User: The target is Cystatin-B from Percomorphaceae.

Target sequence: MPLCGGLGESANADDDIQKICDSMKPHAEEKTGKSFAVFTAKTYKTQLVSGTNYFIKVHVGEEEHLHIRVYKKLQCNGGEIELTSLQENKSHHDPIVYF

Starting minibinder sequence: DLIREIIRLIRFFVLFAQQARRRLQQGQVEDEEERQNLRAQLDENFNLTAREIVGLARRAGLSARQLRRILRRNFPPEMDYYAREIVRRLRQ

In silico complex, binder last:
Amino acid sequence: MPLCGGLGESANADDDIQKICDSMKPHAEEKTGKSFAVFTAKTYKTQLVSGTNYFIKVHVGEEEHLHIRVYKKLQCNGGEIELTSLQENKSHHDPIVYF
Amino acid sequence: DLIREIIRLIRFFVLFAQQARRRLQQGQVEDEEERQNLRAQLDENFNLTAREIVGLARRAGLSARQLRRILRRNFPPEMDYYAREIVRRLRQ
Repeated sequence: MPLCGGLGESANADDDIQKICDSMKPHAEEKTGKSFAVFTAKTYKTQLVSGTNYFIKVHVGEEEHLHIRVYKKLQCNGGEIELTSLQENKSHHDPIVYF
Repeated sequence: DLIREIIRLIRFFVLFAQQARRRLQQGQVEDEEERQNLRAQLDENFNLTAREIVGLARRAGLSARQLRRILRRNFPPEMDYYAREIVRRLRQ
């Protein structure tokens, strides 16, 4: 039986995940001090906690990727999302691991 | 029903915490980095759960005493410190 609340399986990003990334882009730029012309979600994993953690692989140009963690609150608590952590200097082949 | 949602969050966290503790105690996580990651996940899961429960409790207009009663009925005794910490955060 899988670990309840553990990191889920990898999935390809869809339009909904890209919308999450688009709203997090300014925050990622603030944290890294960079401007990203490309900010395309590639894959992601979910973690059911009370709300949901999304761990998203984001292509930012050439071979460079970020891994970002985004927390989405329960809908009954407003459903807001926030960028909670970020890892730079990732490649397409780097697996998403818990951070 | 906001109280029903609070109870669901408690039970989900308790299930996660029990599974994590069993894995750590049974030596199923042999790598120290993986053990540290599992402990970090437990801490984060609690902190996010506490955030959501406090938010729901405030929206429901629960007093600290009312929330404490709900938490005590739904946390195992060995996890009472989590319940106490949630009540402390409601009071802040």

All structures and binding effects here are computed estimates that still need experimental confirmation.

For the first step, how does F16L alter the way the binder recognises the target?

Reply: Predicted recognition worsens. F16, on the binder's first helix, rests against target L3, and with leucine the complex has no reliable pose. The smaller side chain may cover this hydrophobic spot less well than the ring. The starting design remains the baseline.

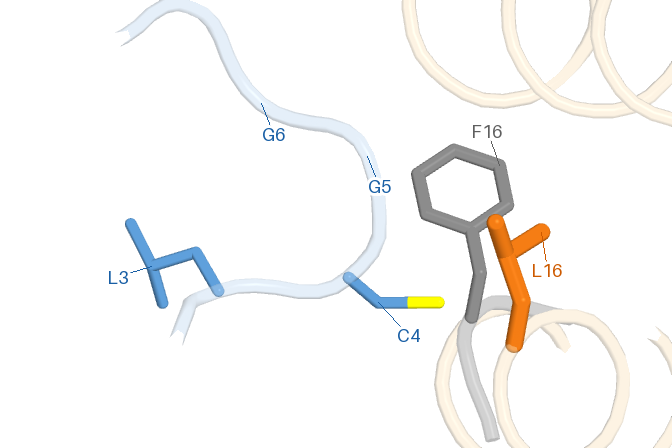
F16L is shown near target L3, C4, G5 and G6, with the old side chain gray, the new one orange and target residues blue. Only one of the repeated predictions is pictured each time, with dashes for its possible hydrogen bonds; the text follows the consensus of the predictions, so the two can differ.

User: What's the binding outcome of L15K/Q19E?

Reply: No meaningful shift is predicted. On the first helix, L15 touches target C4, while Q19 touches it and hydrogen-bonds to its backbone. K15 has no steady partner, and E19 lies against target L3. New packing, binder F16 on target C4 and binder R23 on target L3, may offset the losses. Neither change is kept.

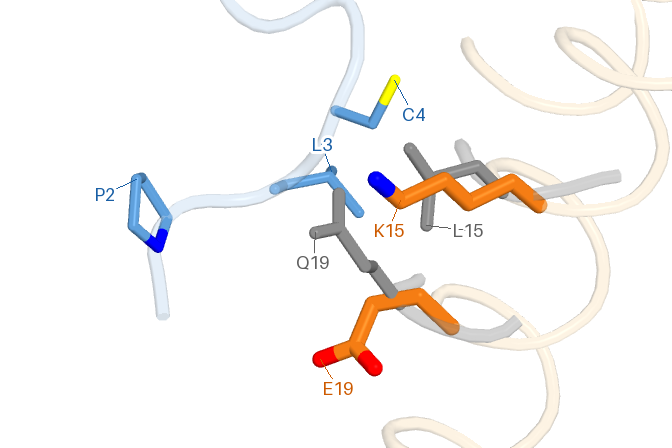
L15K/Q19E is shown beside target P2, L3 and C4.

User: True or false: compared with the baseline, R51F/E52F changes binding very little.

Reply: False; predicted binding deteriorates sharply. On the second helix, R51 forms a salt bridge with target E82. E52 nestles against target S50, K73 and L74 and hydrogen-bonds to Y71, N77 and the L74 backbone. Phenylalanine side chains cannot make those polar bonds, which may be why no dependable pose emerges. The two effects cannot be separated, and both changes are dropped.

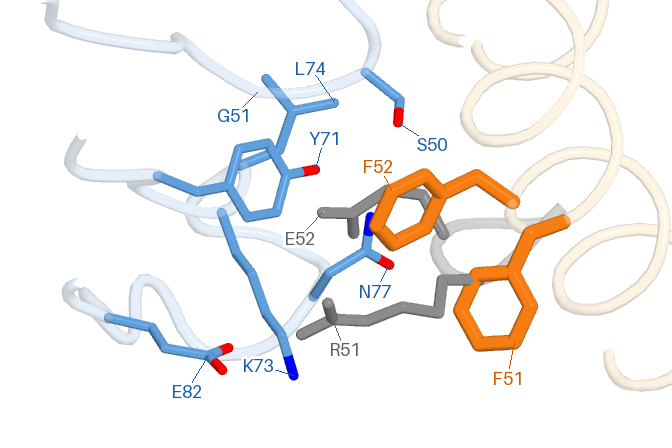
R51F/E52F is shown with target S50, Y71, K73, L74, N77 and E82.

User: Does the F12R variant bind more tightly or more loosely than the baseline?

Reply: More tightly, the predictions say. F12, on the first helix, lies against target C4, L48 and V49. Arginine trades that packing for a hydrogen bond to the target V49 backbone, and binder L48 gains a backbone hydrogen bond to target S50. A long hydrogen-bond donor seems to suit this loop. F12R joins the baseline.

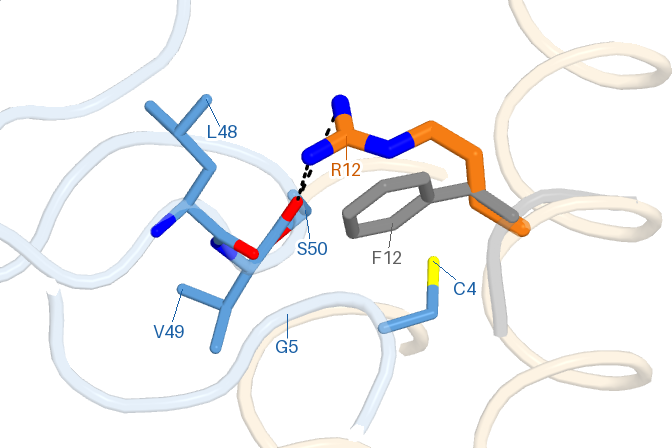
F12R is shown among target C4, G5, L48, V49 and S50.

User: Describe how the L48A variant binds compared with that baseline.

Reply: It is predicted to bind far more weakly. Binder L48, on the second helix, sits against target V49 and Y71, with its backbone bonded to S50. Alanine yields no trustworthy pose, probably because a methyl group cannot fill the hydrophobic space leucine occupies. Leucine stays.

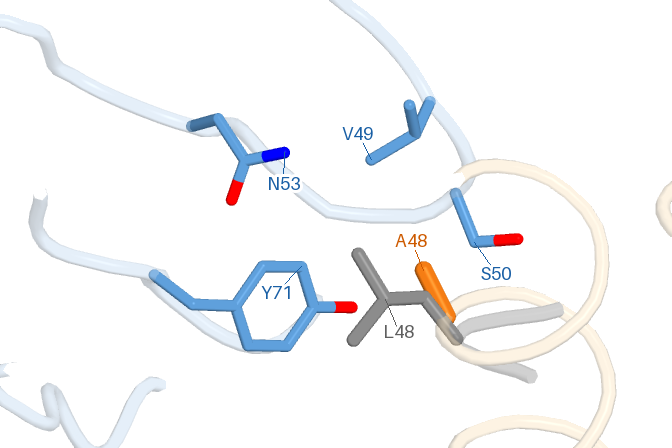
L48A is shown with target V49, S50, N53 and Y71.

User: Is F16M likely to strengthen binding?

Reply: No, it is expected to weaken it. In this baseline F16 only grazes target C4 and G5. Methionine reaches target L3, as does binder L38, but binder N45 loses its contact with target V49. Since leucine also falls short, the position may prefer a rigid aromatic ring. F16 stays.

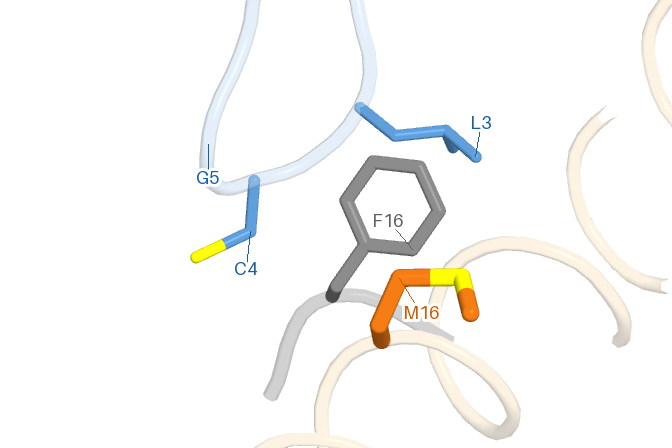
F16M is shown beside target L3, C4 and G5.

User: How does R12Y/L56V alter recognition of the target?

Reply: Modelled recognition worsens greatly. R12 bonds to the target V49 backbone, and L56, on the second helix, leans on target C76 and N77. The variant has no reliable pose. Tyrosine may miss the bond and valine may be too short, but this step cannot apportion the loss. Neither is kept.

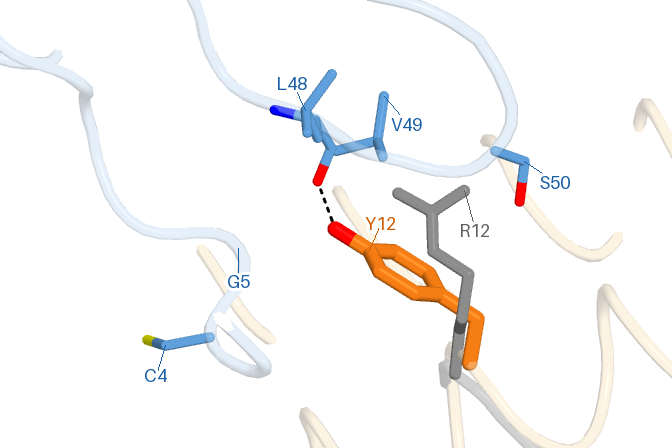
R12Y is shown with target C4, G5, L48, V49 and S50.

User: What's the binding outcome of T49N?

Reply: A predicted reduction. T49, on the second helix, just brushes target S50. Asparagine packs against that serine, and binder R59 gains a hydrogen bond to the target N77 backbone. These added contacts do not explain the decline. T49 stays.

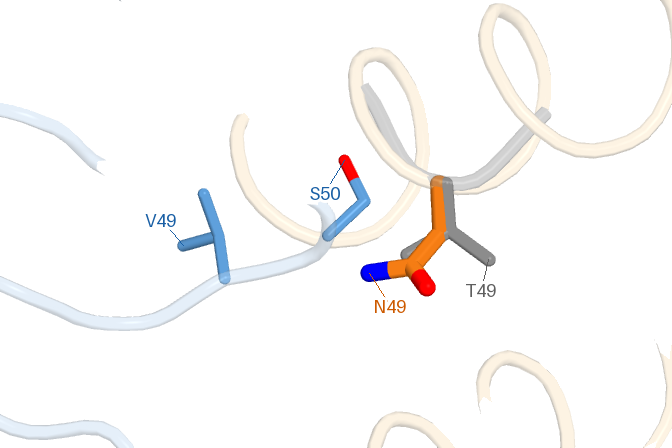
T49N is shown next to target V49 and S50.

User: True or false: R12Y alone changes binding very little relative to the baseline.

Reply: False; computed binding deteriorates severely. Even with binder L56 intact, replacing the arginine that bonds to the target V49 backbone leaves no credible pose. Tyrosine can donate a hydrogen bond too, but its stiff ring may hold the donor in the wrong place. R12 stays.

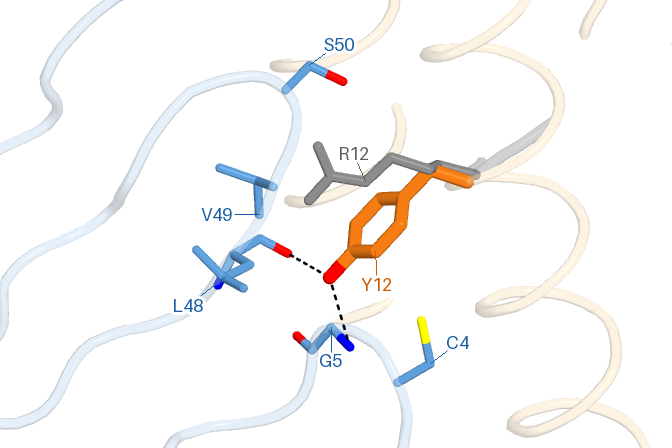
R12Y is shown near target C4, G5, L48, V49 and S50.

User: Does G55N make the binder hold the target more tightly or more loosely?

Reply: More loosely, by prediction. G55, on the second helix, hardly reaches target N77, and asparagine does no more. Binder E52 gains packing against target N77, while binder L56 loses target C76. The added side chain may disturb its neighbour's fit against this loop. Glycine stays.

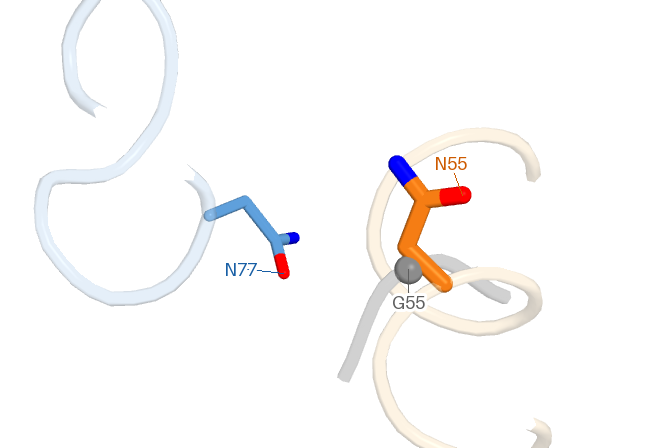
G55N is shown beside target N77.

User: Describe how R12Q/R59A binds compared with the baseline.

Reply: It is expected to bind much more weakly. R12 bonds to the target V49 backbone, while R59, on the second helix, hydrogen-bonds to target N77 and the C76 backbone and also rests on N77. The variant cannot be placed confidently. Both replacements are shorter and uncharged, so either could be responsible. The baseline is unchanged.

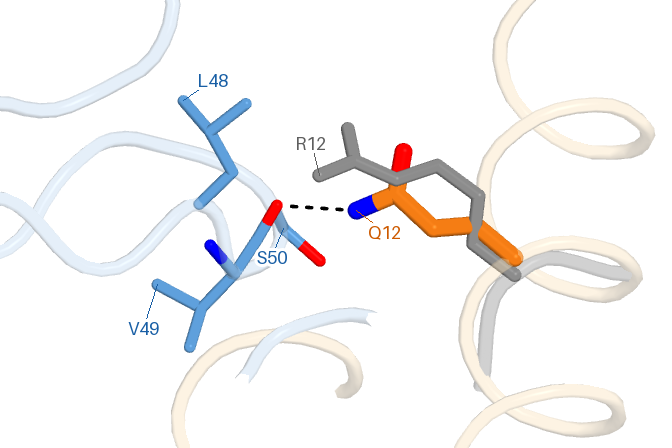
R12Q is shown with target L48, V49 and S50.

User: Is T49K likely to strengthen binding?

Reply: No, it is predicted to weaken it greatly. Threonine makes only glancing contact with target S50, and lysine gives no dependable pose. Together with T49N, this suggests there is little room for a larger side chain beside the loop. T49 stays.

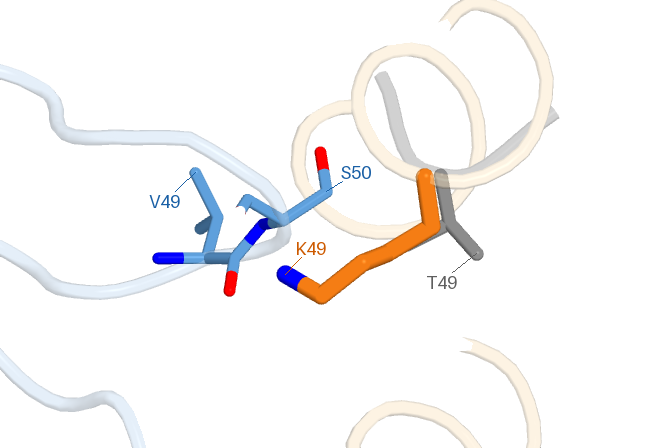
T49K, laid onto the earlier design's pose, is shown near target V49 and S50.

User: How does L56I alter the way the binder recognises the target?

Reply: Predicted recognition improves. Leucine lies against target C76 and N77. Isoleucine keeps the C76 packing, and its backbone hydrogen-bonds to N77. The two side chains are the same size, so branching nearer the backbone may let the helix settle better against this loop. L56I joins F12R in the baseline.

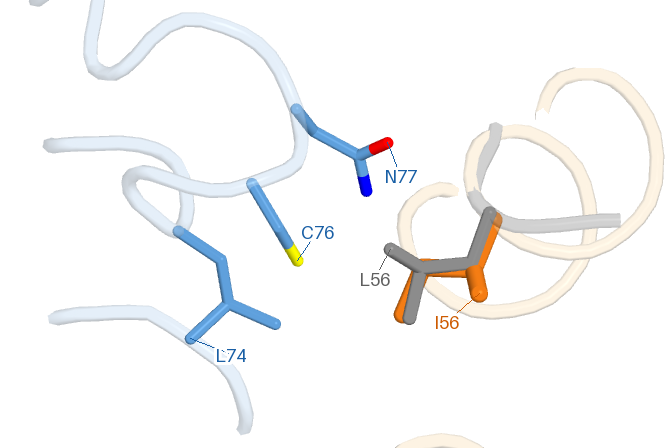
L56I is shown with target L74, C76 and N77.

User: What's the binding outcome of R12G?

Reply: A large computed reduction. The hydrogen bond to the target V49 backbone disappears, and glycine finds no lasting contact. Binder L48 also loses its backbone bond to target S50. That bond arrives with arginine and leaves with it, suggesting that R12 helps seat the loop against the second helix. R12 stays.

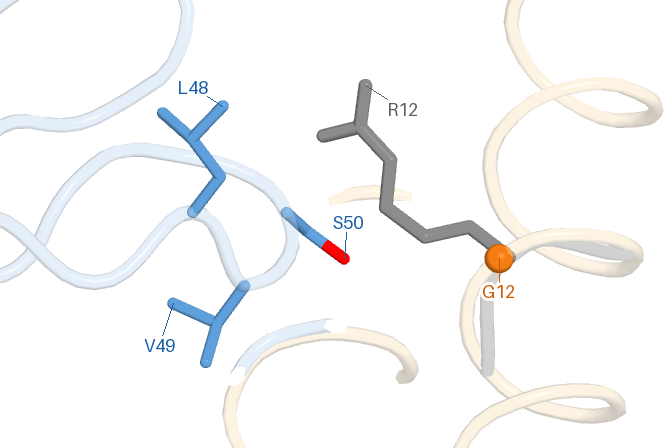
R12G is shown beside target L48, V49 and S50.

User: True or false: compared with the baseline, E44D/R59K changes binding very little.

Reply: False; predicted binding improves. On the second helix, D44 keeps glutamate's salt bridge to target R69 and hydrogen bond to Y98, but drops the bond to N53. K59 keeps arginine's bond to the target C76 backbone, but loses the N77 bond and the packing on both residues. The contacts do not explain the gain, though shorter side chains of the same charge may fit more easily. Neither change can be credited alone, and both enter the baseline.

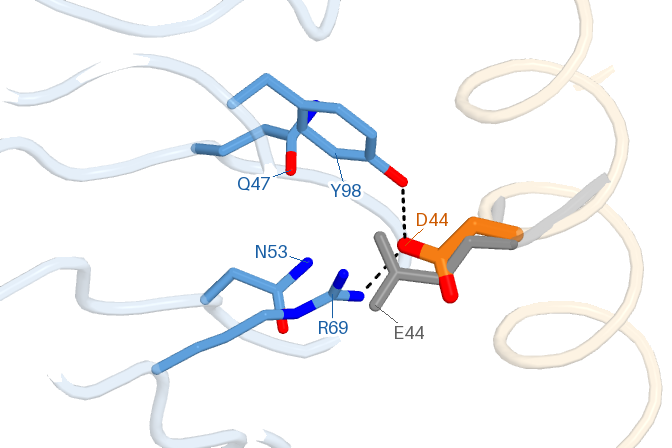
E44D is shown with target Q47, N53, R69 and Y98.

User: Does the E52L variant bind more tightly or more loosely than this baseline?

Reply: Far more loosely, according to the predictions. E52 fits against target S50, K73 and L74 while hydrogen-bonding to Y71, N77 and the L74 backbone. Leucine gives no reliable pose. Its side chain offers bulk but accepts no hydrogen bonds, which this site appears to need. E52 stays.

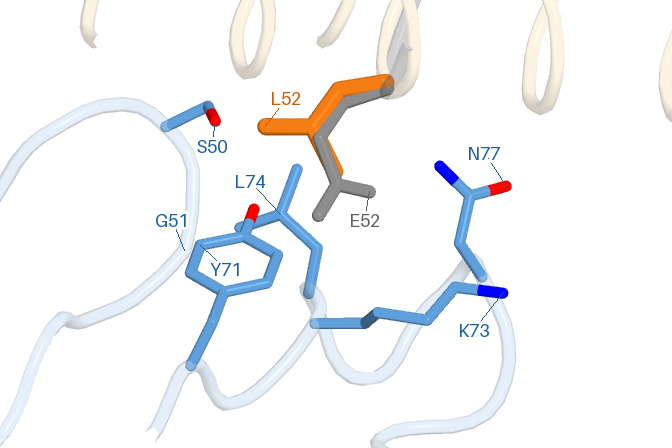
E52L, laid onto the earlier design's pose, is shown among target S50, G51, Y71, K73, L74 and N77.

User: Describe how the K59D variant binds compared with the baseline.

Reply: It is modelled as binding more weakly. K59 hydrogen-bonds to the target C76 backbone, whereas aspartate scarcely meets that residue. A backbone carbonyl needs a donor, so a short, negatively charged acceptor is probably a poor partner. K59 stays.

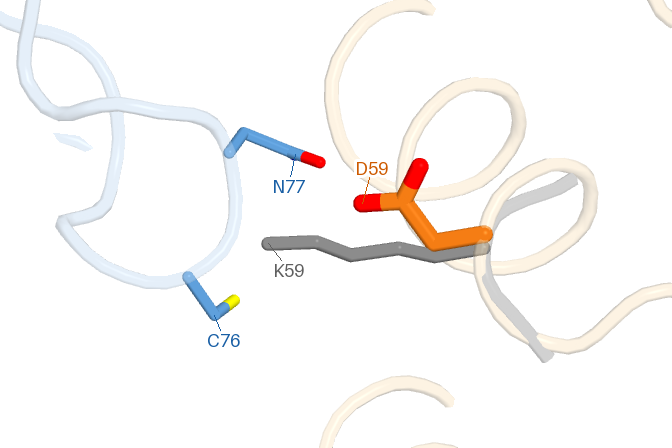
K59D is shown near target C76 and N77.

User: Is Q41V likely to strengthen binding?

Reply: No, a large weakening is predicted. Q41, on the second helix, hydrogen-bonds to target Q47 and rests on Y98. Nonpolar valine keeps only the Y98 contact, and binder Q19 loses both target L3 and its bond to the C4 backbone. Binder F16 gains contact with target C4, and binder R51 no longer sits near the like-charged target K73, but the losses apparently outweigh this. Q41 stays.

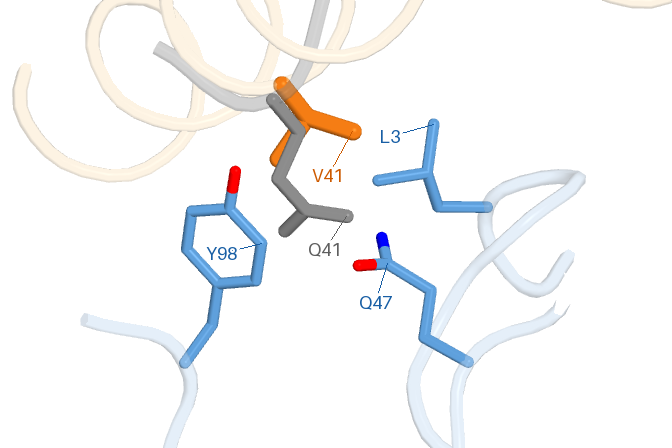
Q41V is shown with target L3, Q47 and Y98.

User: How does E52F/I56H alter recognition of the target?

Reply: Predicted recognition worsens greatly. E52 hydrogen-bonds to target Y71, L74 and N77, while I56 touches target C76 and bonds to N77 through its own backbone. With rings at both positions, no credible pose emerges. Losing the carboxylate could be enough, as E52L suggests, but histidine's share is unknown. Neither change is kept.

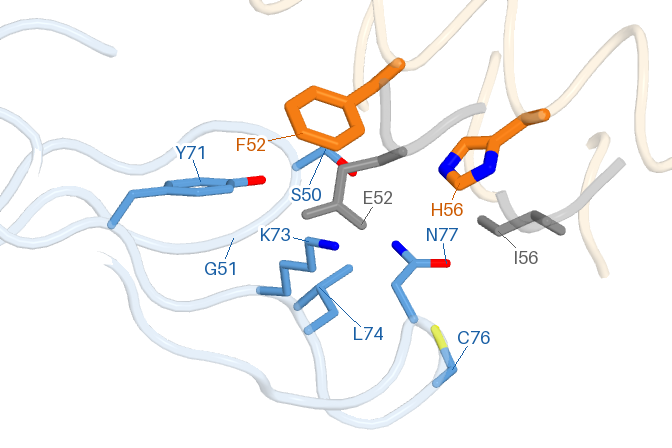
E52F/I56H is shown with target S50, Y71, K73, L74, C76 and N77.

User: Which design comes out best overall?

Reply: The one carrying F12R/E44D/L56I/R59K. It is predicted to bind far better than the starting design, and its interface is modelled with confidence.

Final sequence: DLIREIIRLIRRFVLFAQQARRRLQQGQVEDEEERQNLRAQLDDNFNLTAREIVGIARKAGLSARQLRRILRRNFPPEMDYYAREIVRRLRQ

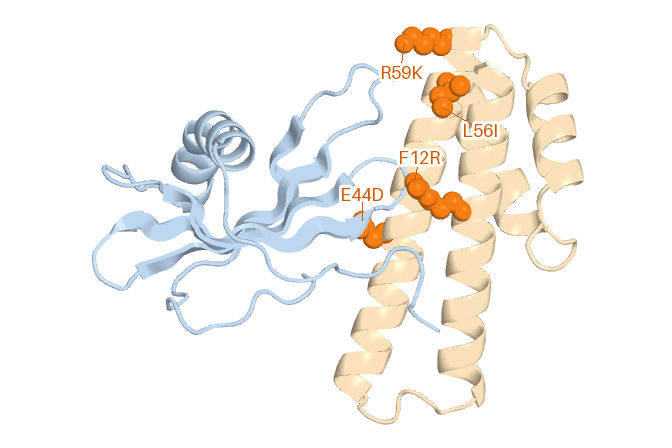
The whole final complex is shown with the target pale blue, the binder pale orange and the side chains that differ from the start as orange spheres.

User: What does this target want from a binder?

Reply: The predictions favor hydrogen bonds to the target's loops, arranged around a hydrophobic contact. Binder R12 supplies a long donor for the target V49 backbone, binder L48 supplies nonpolar bulk against target V49 and Y71, and binder E52 supplies a carboxylate for target Y71, N77 and the L74 backbone. Binder Q41 adds an amide that reaches target Q47.

Around these, the predictions favor an aromatic ring at binder position 16 near target L3, and isoleucine at 56 against target C76. They also favor an acid at 44 facing target R69 and a basic donor at 59 for the target C76 backbone, with D44 and K59 preferred as a pair. Binder positions 15 and 19 appear more tolerant, accepting L15K/Q19E with little predicted effect.

The predictions argue against tyrosine or glycine at binder position 12, trimming L48 to alanine, hydrophobic replacements for Q41 or E52, an acid at 59, and larger side chains at 49 or 55. Extra contacts alone do not ensure better predicted binding; the reach and chemistry of each side chain seem to matter more.